# Shaping a minibinder against trimethylguanosine synthase

The target was trimethylguanosine synthase from Methylomagnum ishizawai, or possibly one domain of it, and the binder was a 72-residue miniprotein.

Target sequence: MEMDLEGLYSLDLQALALELAERIRSPRVVDAFCGIGGAAIAFARRGKQVDAIELQASRLDMARRNAQRFGVEDRIHFLEGDCTEKLEPAADTAIYLDPPWGGPAYGKLEQFRLKDFSPDGATLLRQALAVSPEVLFKLPKNFDFADLQRISAPTAILRNEFRGNLEYYTAVFLRNGG

Starting binder: MKIKAYLFPADPDYYLIQINSFTFFVPKAGDFDRALEFITDDPEIRAEMRELRRRIRESGGQAESGIVFRRR

Predicted structure:
């Protein structure tokens, strides 16, 4: 598997993405910020059809090669570009949001809020909720859950632990769409 | 095989649901049944979580709750 430093951590977290994939109801998933493919590959390994979007061509190329090594490339449609220009209404498609955490200031925040994502998390969440009945949003450990209420109350929040350590949360928004 | 499933009402805004090693926060004001659909496919666990919630609500939030299920 081709990896950069971020990819090494993704191998340790593949198990968490597989557990999430088992709970996704939709047969299709948009991985809006796919990076080197960790989550997209997990979704595909659990039988989902995946649209994997990444702005950086070099990361998307790594994602494609990683998917080939896991034998799931044929379940993933790789799309270079900005996800805010690519989200379309689809009742059979979940949207997975794992946007970058806003650059070097992340570690200095006492509490992380939607505005601290890059691009803006409130805008992303509103856009995703407008087009999909199933939205999953990866949140950092220091996220202020009350901030979600200003946009939409989540259905549930999964505490993602690996070997007893909190790694991140996943907020899940399920609505009548089918 | 044994499945341990718990429902805790201690947070003002959230139930905390633990099923074995998995932990979920579920908004008290939200759609509890829809949250259970995400959390587990097991209808016995879903039914018991609904019953535990009912008991907690009837007790004014004072009930301790925790259940051990056995898979047949």
């Amino acid at each position: 598997m081709e990896m950069d430093l971020e990819g090494l951590y993704s191998l340790d977290l593949q198990a968490l993405a597989l557990e999430l994939a088992e709970r996704i109801r939709s047969p299709r998933v948009v991985d809006a910020f796919c990076g080197i493919g960790g989550a997209a590959i997990a979704f595909a390994r659990r039988g989902k059809q995946v649209d994997a979007i990444e702005l950086q061509a070099s990361r998307l190329d790594m994602a494609r090669r990683n998917a080939q090594r896991f034998g799931v490339e044929d379940r993933i449609h790789f799309l270079e570009g900005d996800c805010t220009e690519k989200l379309e209404p689809a009742a059979d498609t979940a949207i997975y949001l794992d946007p970058p955490w806003g650059g070097p200031a992340y570690g200095k925040l006492e509490q992380f809020r939607l505005k601290d994502f890059s691009p803006d998390g409130a805008t992303l969440l509103r856009q995703a909720l407008a087009v999909s009945p199933e939205v999953l949003f990866k949140l950092p450990k220091n996220f202020d859950f009350a901030d979600l209420q200003r946009i939409s109350a989540p259905t549930a929040i999964l505490r993602n632990e690996f070997r007893g350590n909190l790694e991140y949360y996943t907020a899940v928004f399920l609505r009548n769409g089918g | 095989m044994k499945i341990k499933a718990y429902l805790f009402p201690a947070d003002p805004d959230y139930y905390l649901i633990q099923i074995n090693s998995f932990t979920f926060f579920v908004p008290k004001a939200g759609d509890f049944d829809r949250a259970l659909e995400f959390i587990t496919d097991d209808p016995e666990i879903r039914a018991e979580m609904r019953e535990l919630r009912r008991r907690i609500r009837e007790s004014g939030g004072q009930a301790e709750s925790g259940i051990v299920f056995r898979r047949r």

The site centred on the target strand carrying Thr155, Ile157, Leu158 and Arg159. Around it lay Tyr169, Val172 and Leu174, also in strand structure, and the helical residues Glu19, Arg23 and Phe145. The binder paired its third strand with the central target strand and rested its first helix nearby.

Each round applied mutations to the working design, the best binder up to that point. All structures and changes in binding described here were computed, and none was measured.

## The paired strand and its neighbouring helix

Round 1 changed binder Thr23 to Pro, Arg34 to Trp, Phe38 to Ile and Ile39 to Thr. Predicted affinity fell sharply, and the complex could not be modelled reliably. Thr23, in the third strand, had formed a backbone hydrogen bond with target Arg159. Proline lacks an amide hydrogen and may have disrupted the strand pairing, although the three helix mutations could also have contributed.

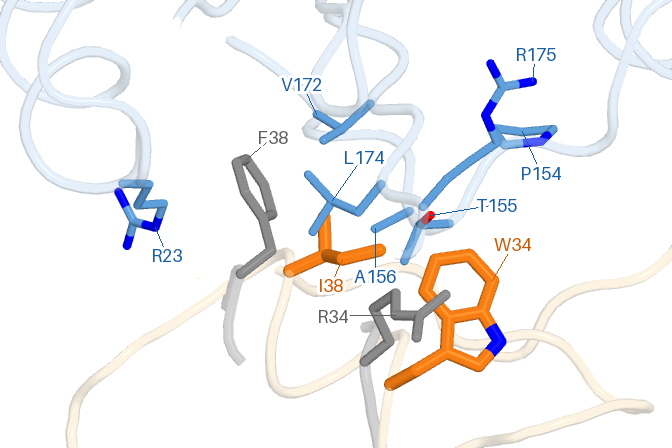
Phe38 to Ile and Arg34 to Trp, overlaid on the earlier pose near target Arg23, Thr155, Val172 and Leu174, with old side chains gray, new ones orange and target residues blue. Throughout, dashed lines are the polar contacts of just the one model drawn; the text follows the consensus of the predictions, so the two can differ.

In round 2, the third strand received Phe22 to Tyr and Phe24 to Lys. Predicted binding was much weaker, with no dependable bound structure. Binder Phe22 had rested against target Glu19, and Phe24 against target Arg23 and Leu158. Lysine would put a positive charge beside an arginine and a hydrophobic leucine, a plausible mismatch, though it was not tested alone.

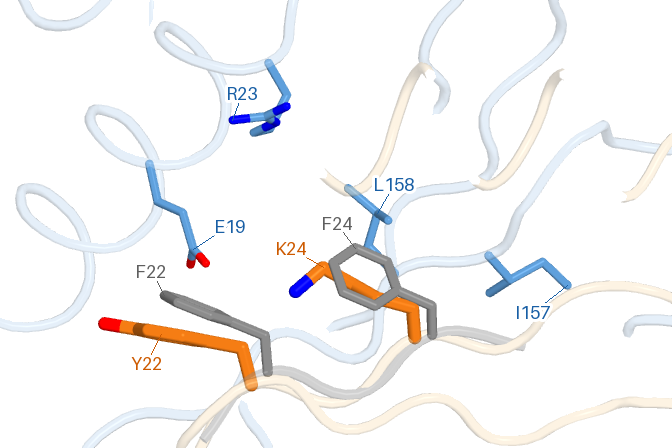
Phe24 to Lys and Phe22 to Tyr, with target Glu19, Arg23 and Leu158.

Round 3 combined Thr23 to Tyr, Phe25 to Arg, Arg34 to Val and Ile39 to Tyr, and predicted affinity was far lower. The binder's placement became uncertain. Its Phe25 had lain against target Phe145, Ile157 and Tyr169, a largely nonpolar patch that probably suited arginine poorly, but the four effects could not be separated.

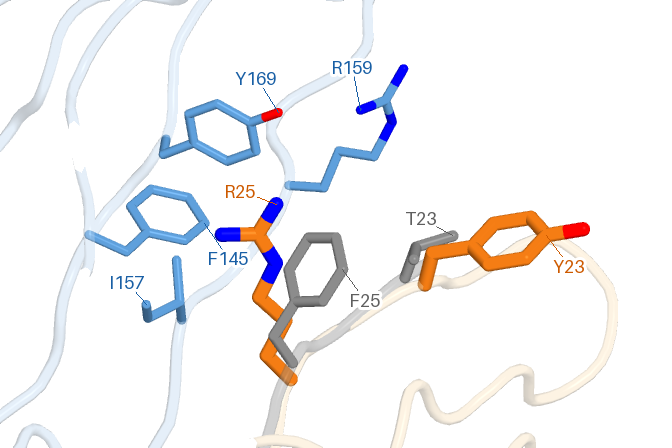
Phe25 to Arg and Thr23 to Tyr, overlaid on the earlier pose near target Phe145, Ile157, Arg159 and Tyr169.

Round 4 changed only Phe24 to Ile, and predicted affinity decreased. Isoleucine still touched target Leu158 but no longer reached Arg23. Binder Phe22 shifted from target Glu19 to Leu158, which binder Phe38 also picked up, and binder Arg34 lost its hydrogen bond to target Asn176. Hydrophobicity alone was evidently insufficient at position 24, where the shorter, branched side chain may have filled the space less well.

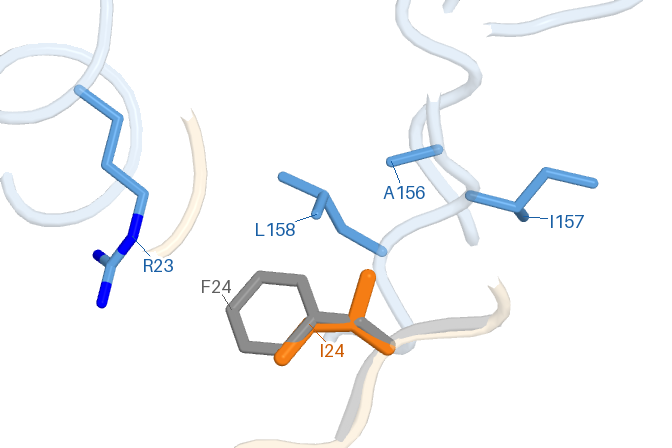
Phe24 to Ile, with target Arg23 and Leu158.

Round 5 introduced Tyr14 to Glu, Phe24 to Arg, Val26 to Leu and Arg34 to His. Predicted affinity fell steeply, and no trustworthy arrangement of the complex emerged. Binder Tyr14 and Phe24 had covered target Ile157 and Leu158, respectively. Replacing both rings with charged groups probably spoiled that packing, whatever the other mutations did.

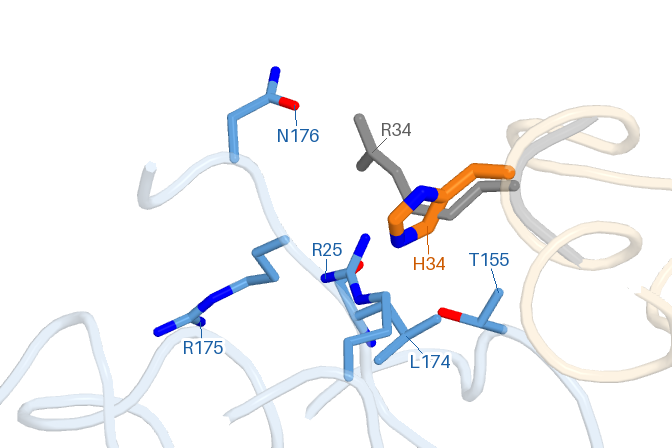
Arg34 to His, overlaid on the earlier pose near target Thr155, Leu174 and Asn176.

With Thr23 to Gln, Pro27 to Leu, Arg34 to Ser and Phe38 to Val in round 6, predicted binding was far weaker. In the binder's helix, Arg34 had lain along target Thr155 and Leu174, and Phe38 against target Arg23 and Val172. Shortening both may have left the helix poorly supported, while binder Pro27's contact with target Pro154 was also at stake. Without a reliable model, the cause remained open.

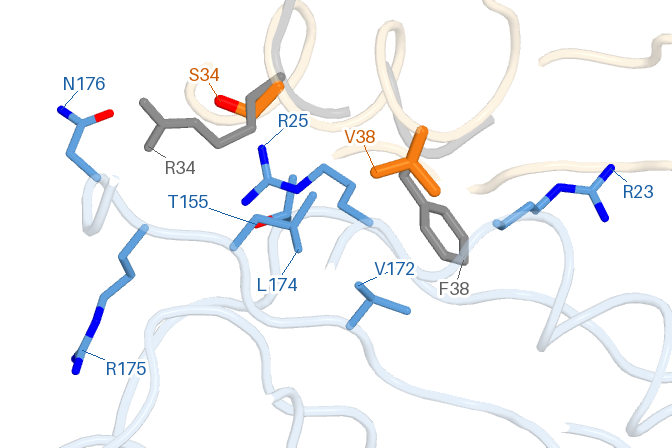
Phe38 to Val and Arg34 to Ser, overlaid on the earlier pose near target Arg23, Thr155, Val172 and Leu174.

## Around target Thr155 and Ile157

Round 7, still working from the starting sequence, changed Ala35 to Phe in the helix. Predicted affinity was lower. Alanine had touched target Thr155, whereas the ring met Ala156. Binder Glu37 gained a backbone hydrogen bond and Asp41 a salt bridge, both with target Arg25, but binder Phe24 lost contact with target Arg23. The added bulk seemed to shift the interface at a cost the new polar contacts did not repay.

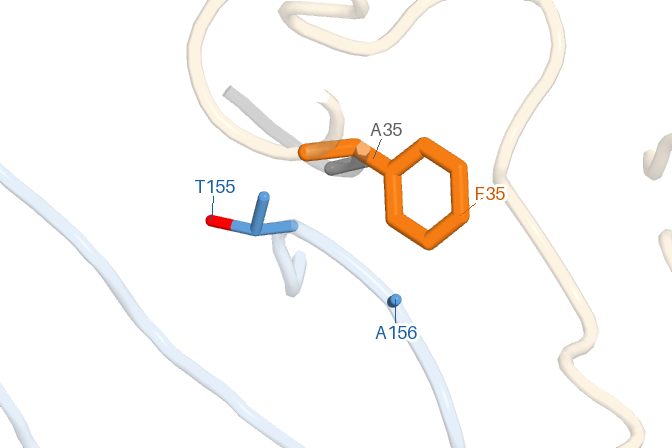
Ala35 to Phe, with target Thr155 and Ala156.

In round 8, the mutation was Tyr14 to Glu in the second strand, and predicted affinity fell. Tyrosine had leaned on target Ile157, but glutamate found no lasting partner. Binder Phe25 also lost contact with target Phe145, suggesting that Tyr14 both covered nonpolar surface and supported the nearby ring.

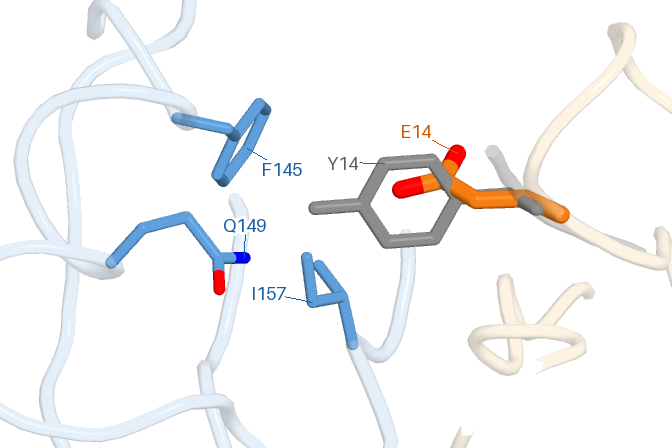
Tyr14 to Glu, with target Phe145, Gln149 and Ile157.

Round 9 changed Arg34 to Leu in the helix, and predicted affinity rose. Leucine kept the contacts with target Thr155 and Leu174 while giving up the hydrogen bond to Asn176. Arginine's useful part had perhaps been its hydrocarbon stem, and leucine could offer similar packing without drawing a charge away from water. This variant became the working design.

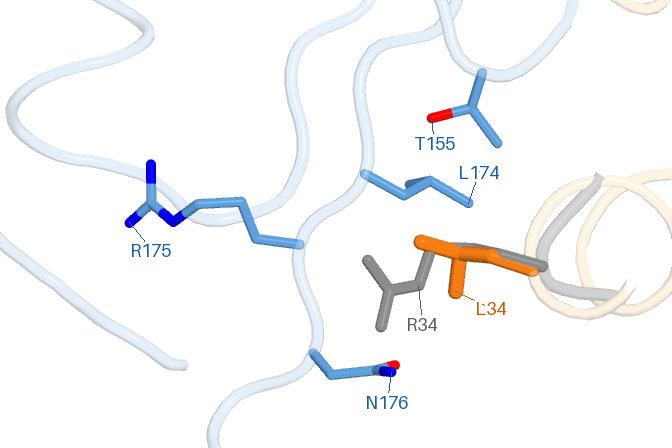
Arg34 to Leu, with target Thr155, Leu174 and Asn176.

## Along the binder's third strand

Round 10 paired Phe24 to Ile with the loop mutation Asp31 to Thr. Predicted affinity decreased greatly. Ile24 again kept target Leu158 and lost Arg23. Binder Phe22 gained contacts with both, while binder Phe38 gained target Leu158 and lost Leu20. Position 31 only grazed target Thr155 before and after, so the contacts did not clearly explain why the loss exceeded that in round 4. Neither mutation was kept.

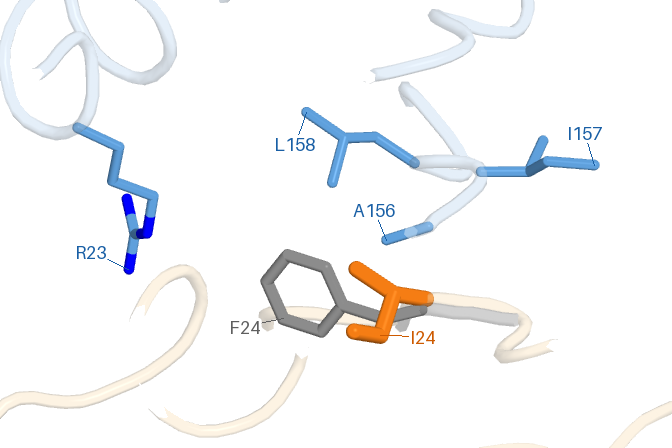
Phe24 to Ile, with target Arg23, Ala156, Ile157 and Leu158.

Round 11 brought Leu7 to Ile and Thr23 to Lys, and predicted binding was stronger. Lys23 preserved the backbone hydrogen bond and packing with target Arg159, and also reached target Glu161 to form a salt bridge. That charge pairing was the likelier explanation, since position 7, in the first strand, made no persistent target contact, but neither mutation was tested alone. Both entered the working design.

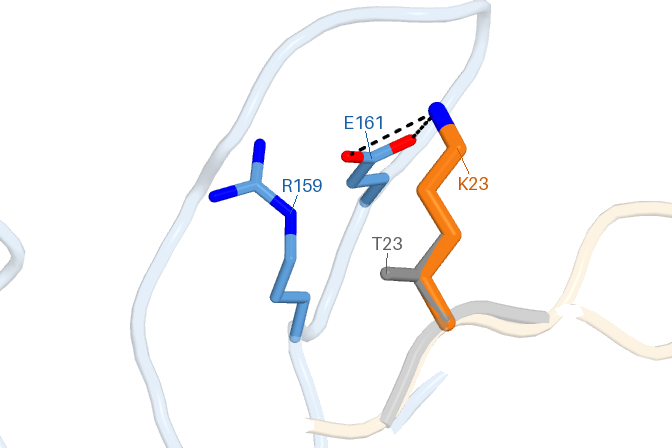
Thr23 to Lys, with target Arg159 and Glu161.

Round 12 combined Pro9 to Asn, Phe22 to Met, Ala29 to Asp and Gly66 to Ala. Predicted affinity increased, and all four were carried forward. Met22 rested against target Glu19 as phenylalanine had. Binder positions 9 and 29, in loops, and 66, in the fourth strand, had no regular contact with the target. The contacts therefore left the gain unexplained; an effect on the binder's own fold was one possibility.

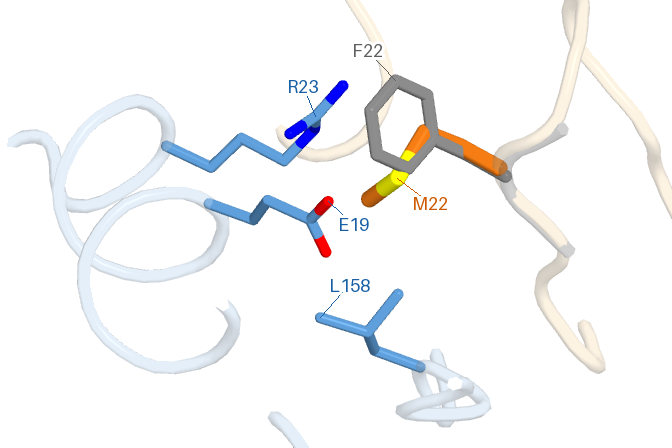
Phe22 to Met, with target Glu19, Arg23 and Leu158.

In round 13, Phe24 to Met and Glu37 to Asp left predicted affinity essentially unchanged. Met24 kept target Leu158 and exchanged Arg23 for Ala156. In the helix, Asp37 gained a backbone hydrogen bond to target Arg25. Binder Phe38 gained one to target Arg23 and traded Leu20 for Leu136 and Leu158, while binder Ala35 left target Thr155. Losing the contact between position 24 and target Arg23 was thus not always costly. Flexible methionine may have fitted better than isoleucine, or the helix may have compensated. The working design stayed as it was.

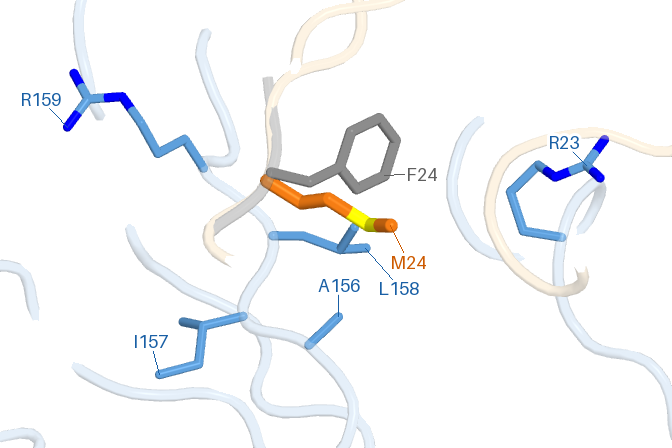
Phe24 to Met, with target Arg23, Ala156 and Leu158.

Round 14 changed Phe25 to Leu and Leu34 to Met, and predicted binding was about the same. Leu25 retained the backbone hydrogen bond to target Ile157 and the contact with Phe145, and lay against Ile157 in place of Arg159 and Tyr169. Met34 kept target Thr155 and Leu174 and added Arg175. Both positions appeared to accept another hydrophobic residue, although opposing effects could have cancelled. The mutations were not retained.

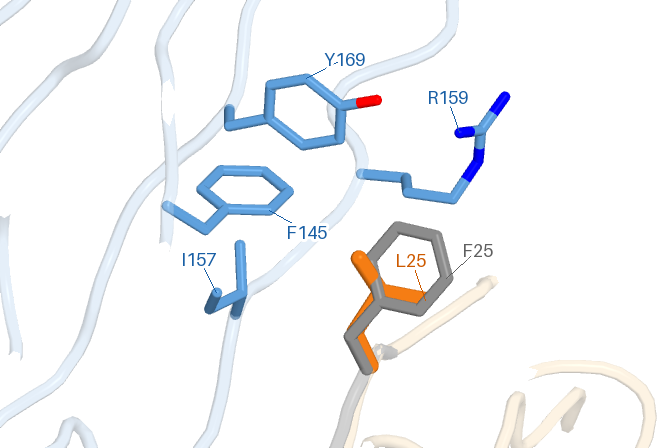
Phe25 to Leu, with target Phe145, Ile157, Arg159 and Tyr169.

## The helix beside target Val172

Round 15 changed Phe38 to Glu, and predicted affinity was much lower. The ring had nestled against target Leu20, Arg23 and Val172. Glutamate touched target Val172 and Leu174 and formed a salt bridge with Arg25, but also approached the like charge of target Glu134. Lost aromatic packing and charge repulsion probably outweighed the salt bridge.

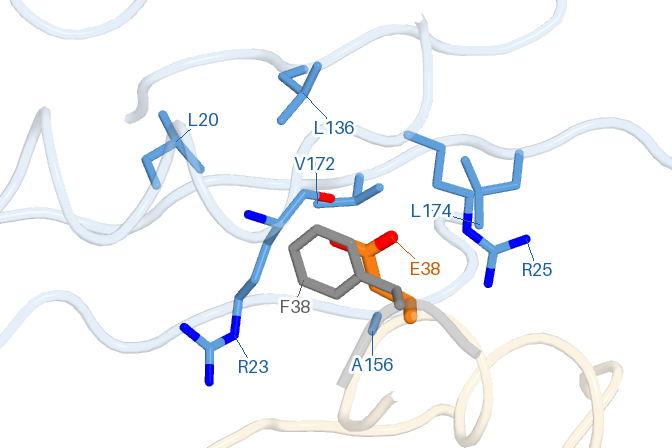
Phe38 to Glu, with target Leu20, Arg23, Arg25, Val172 and Leu174.

## The whole interface

The best design came from round 12, with far higher predicted affinity than the start. It carried Leu7 to Ile, Pro9 to Asn, Phe22 to Met, Thr23 to Lys, Ala29 to Asp, Arg34 to Leu and Gly66 to Ala, and its interface was modelled with confidence.

Final binder: MKIKAYIFNADPDYYLIQINSMKFFVPKDGDFDLALEFITDDPEIRAEMRELRRRIRESGGQAESAIVFRRR

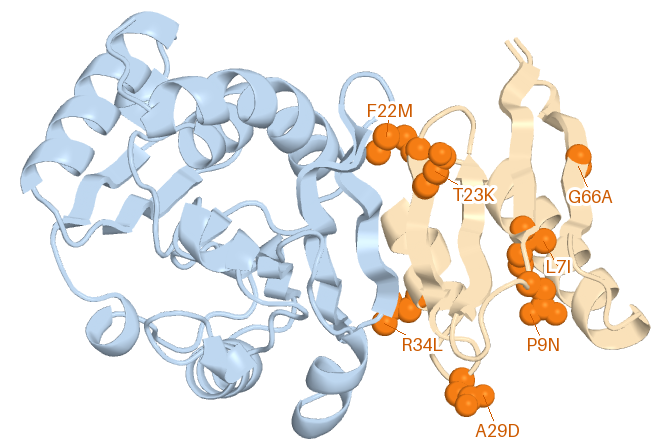
The final complex, with the target pale blue, the binder pale orange and side chains that differ from the start as orange spheres.

The predictions favored a binder strand whose backbone at positions 23 and 25 paired with target Arg159 and Ile157, surrounded by hydrophobic packing. Binder Tyr14 and Phe25 covered the patch around target Phe145, Phe24 met target Arg23 and Leu158, and Phe38 met target Leu20, Arg23 and Val172. Beside target Thr155, the preference was for a nonpolar side chain at binder position 34 and a small one at 35. Lysine at 23, within reach of target Glu161, and methionine at 22 each belonged to a favorable combination. Methionine at 24 or 34 and leucine at 25 were tolerated in the pairs tested.

The predictions disfavored glutamate at binder positions 14 and 38, isoleucine at 24 and a bulky ring at 35. Less directly, they argued against proline at 23 and positive charges at 24 or 25. Overall, they favored adding a salt bridge where it left the strand pairing and hydrophobic packing intact.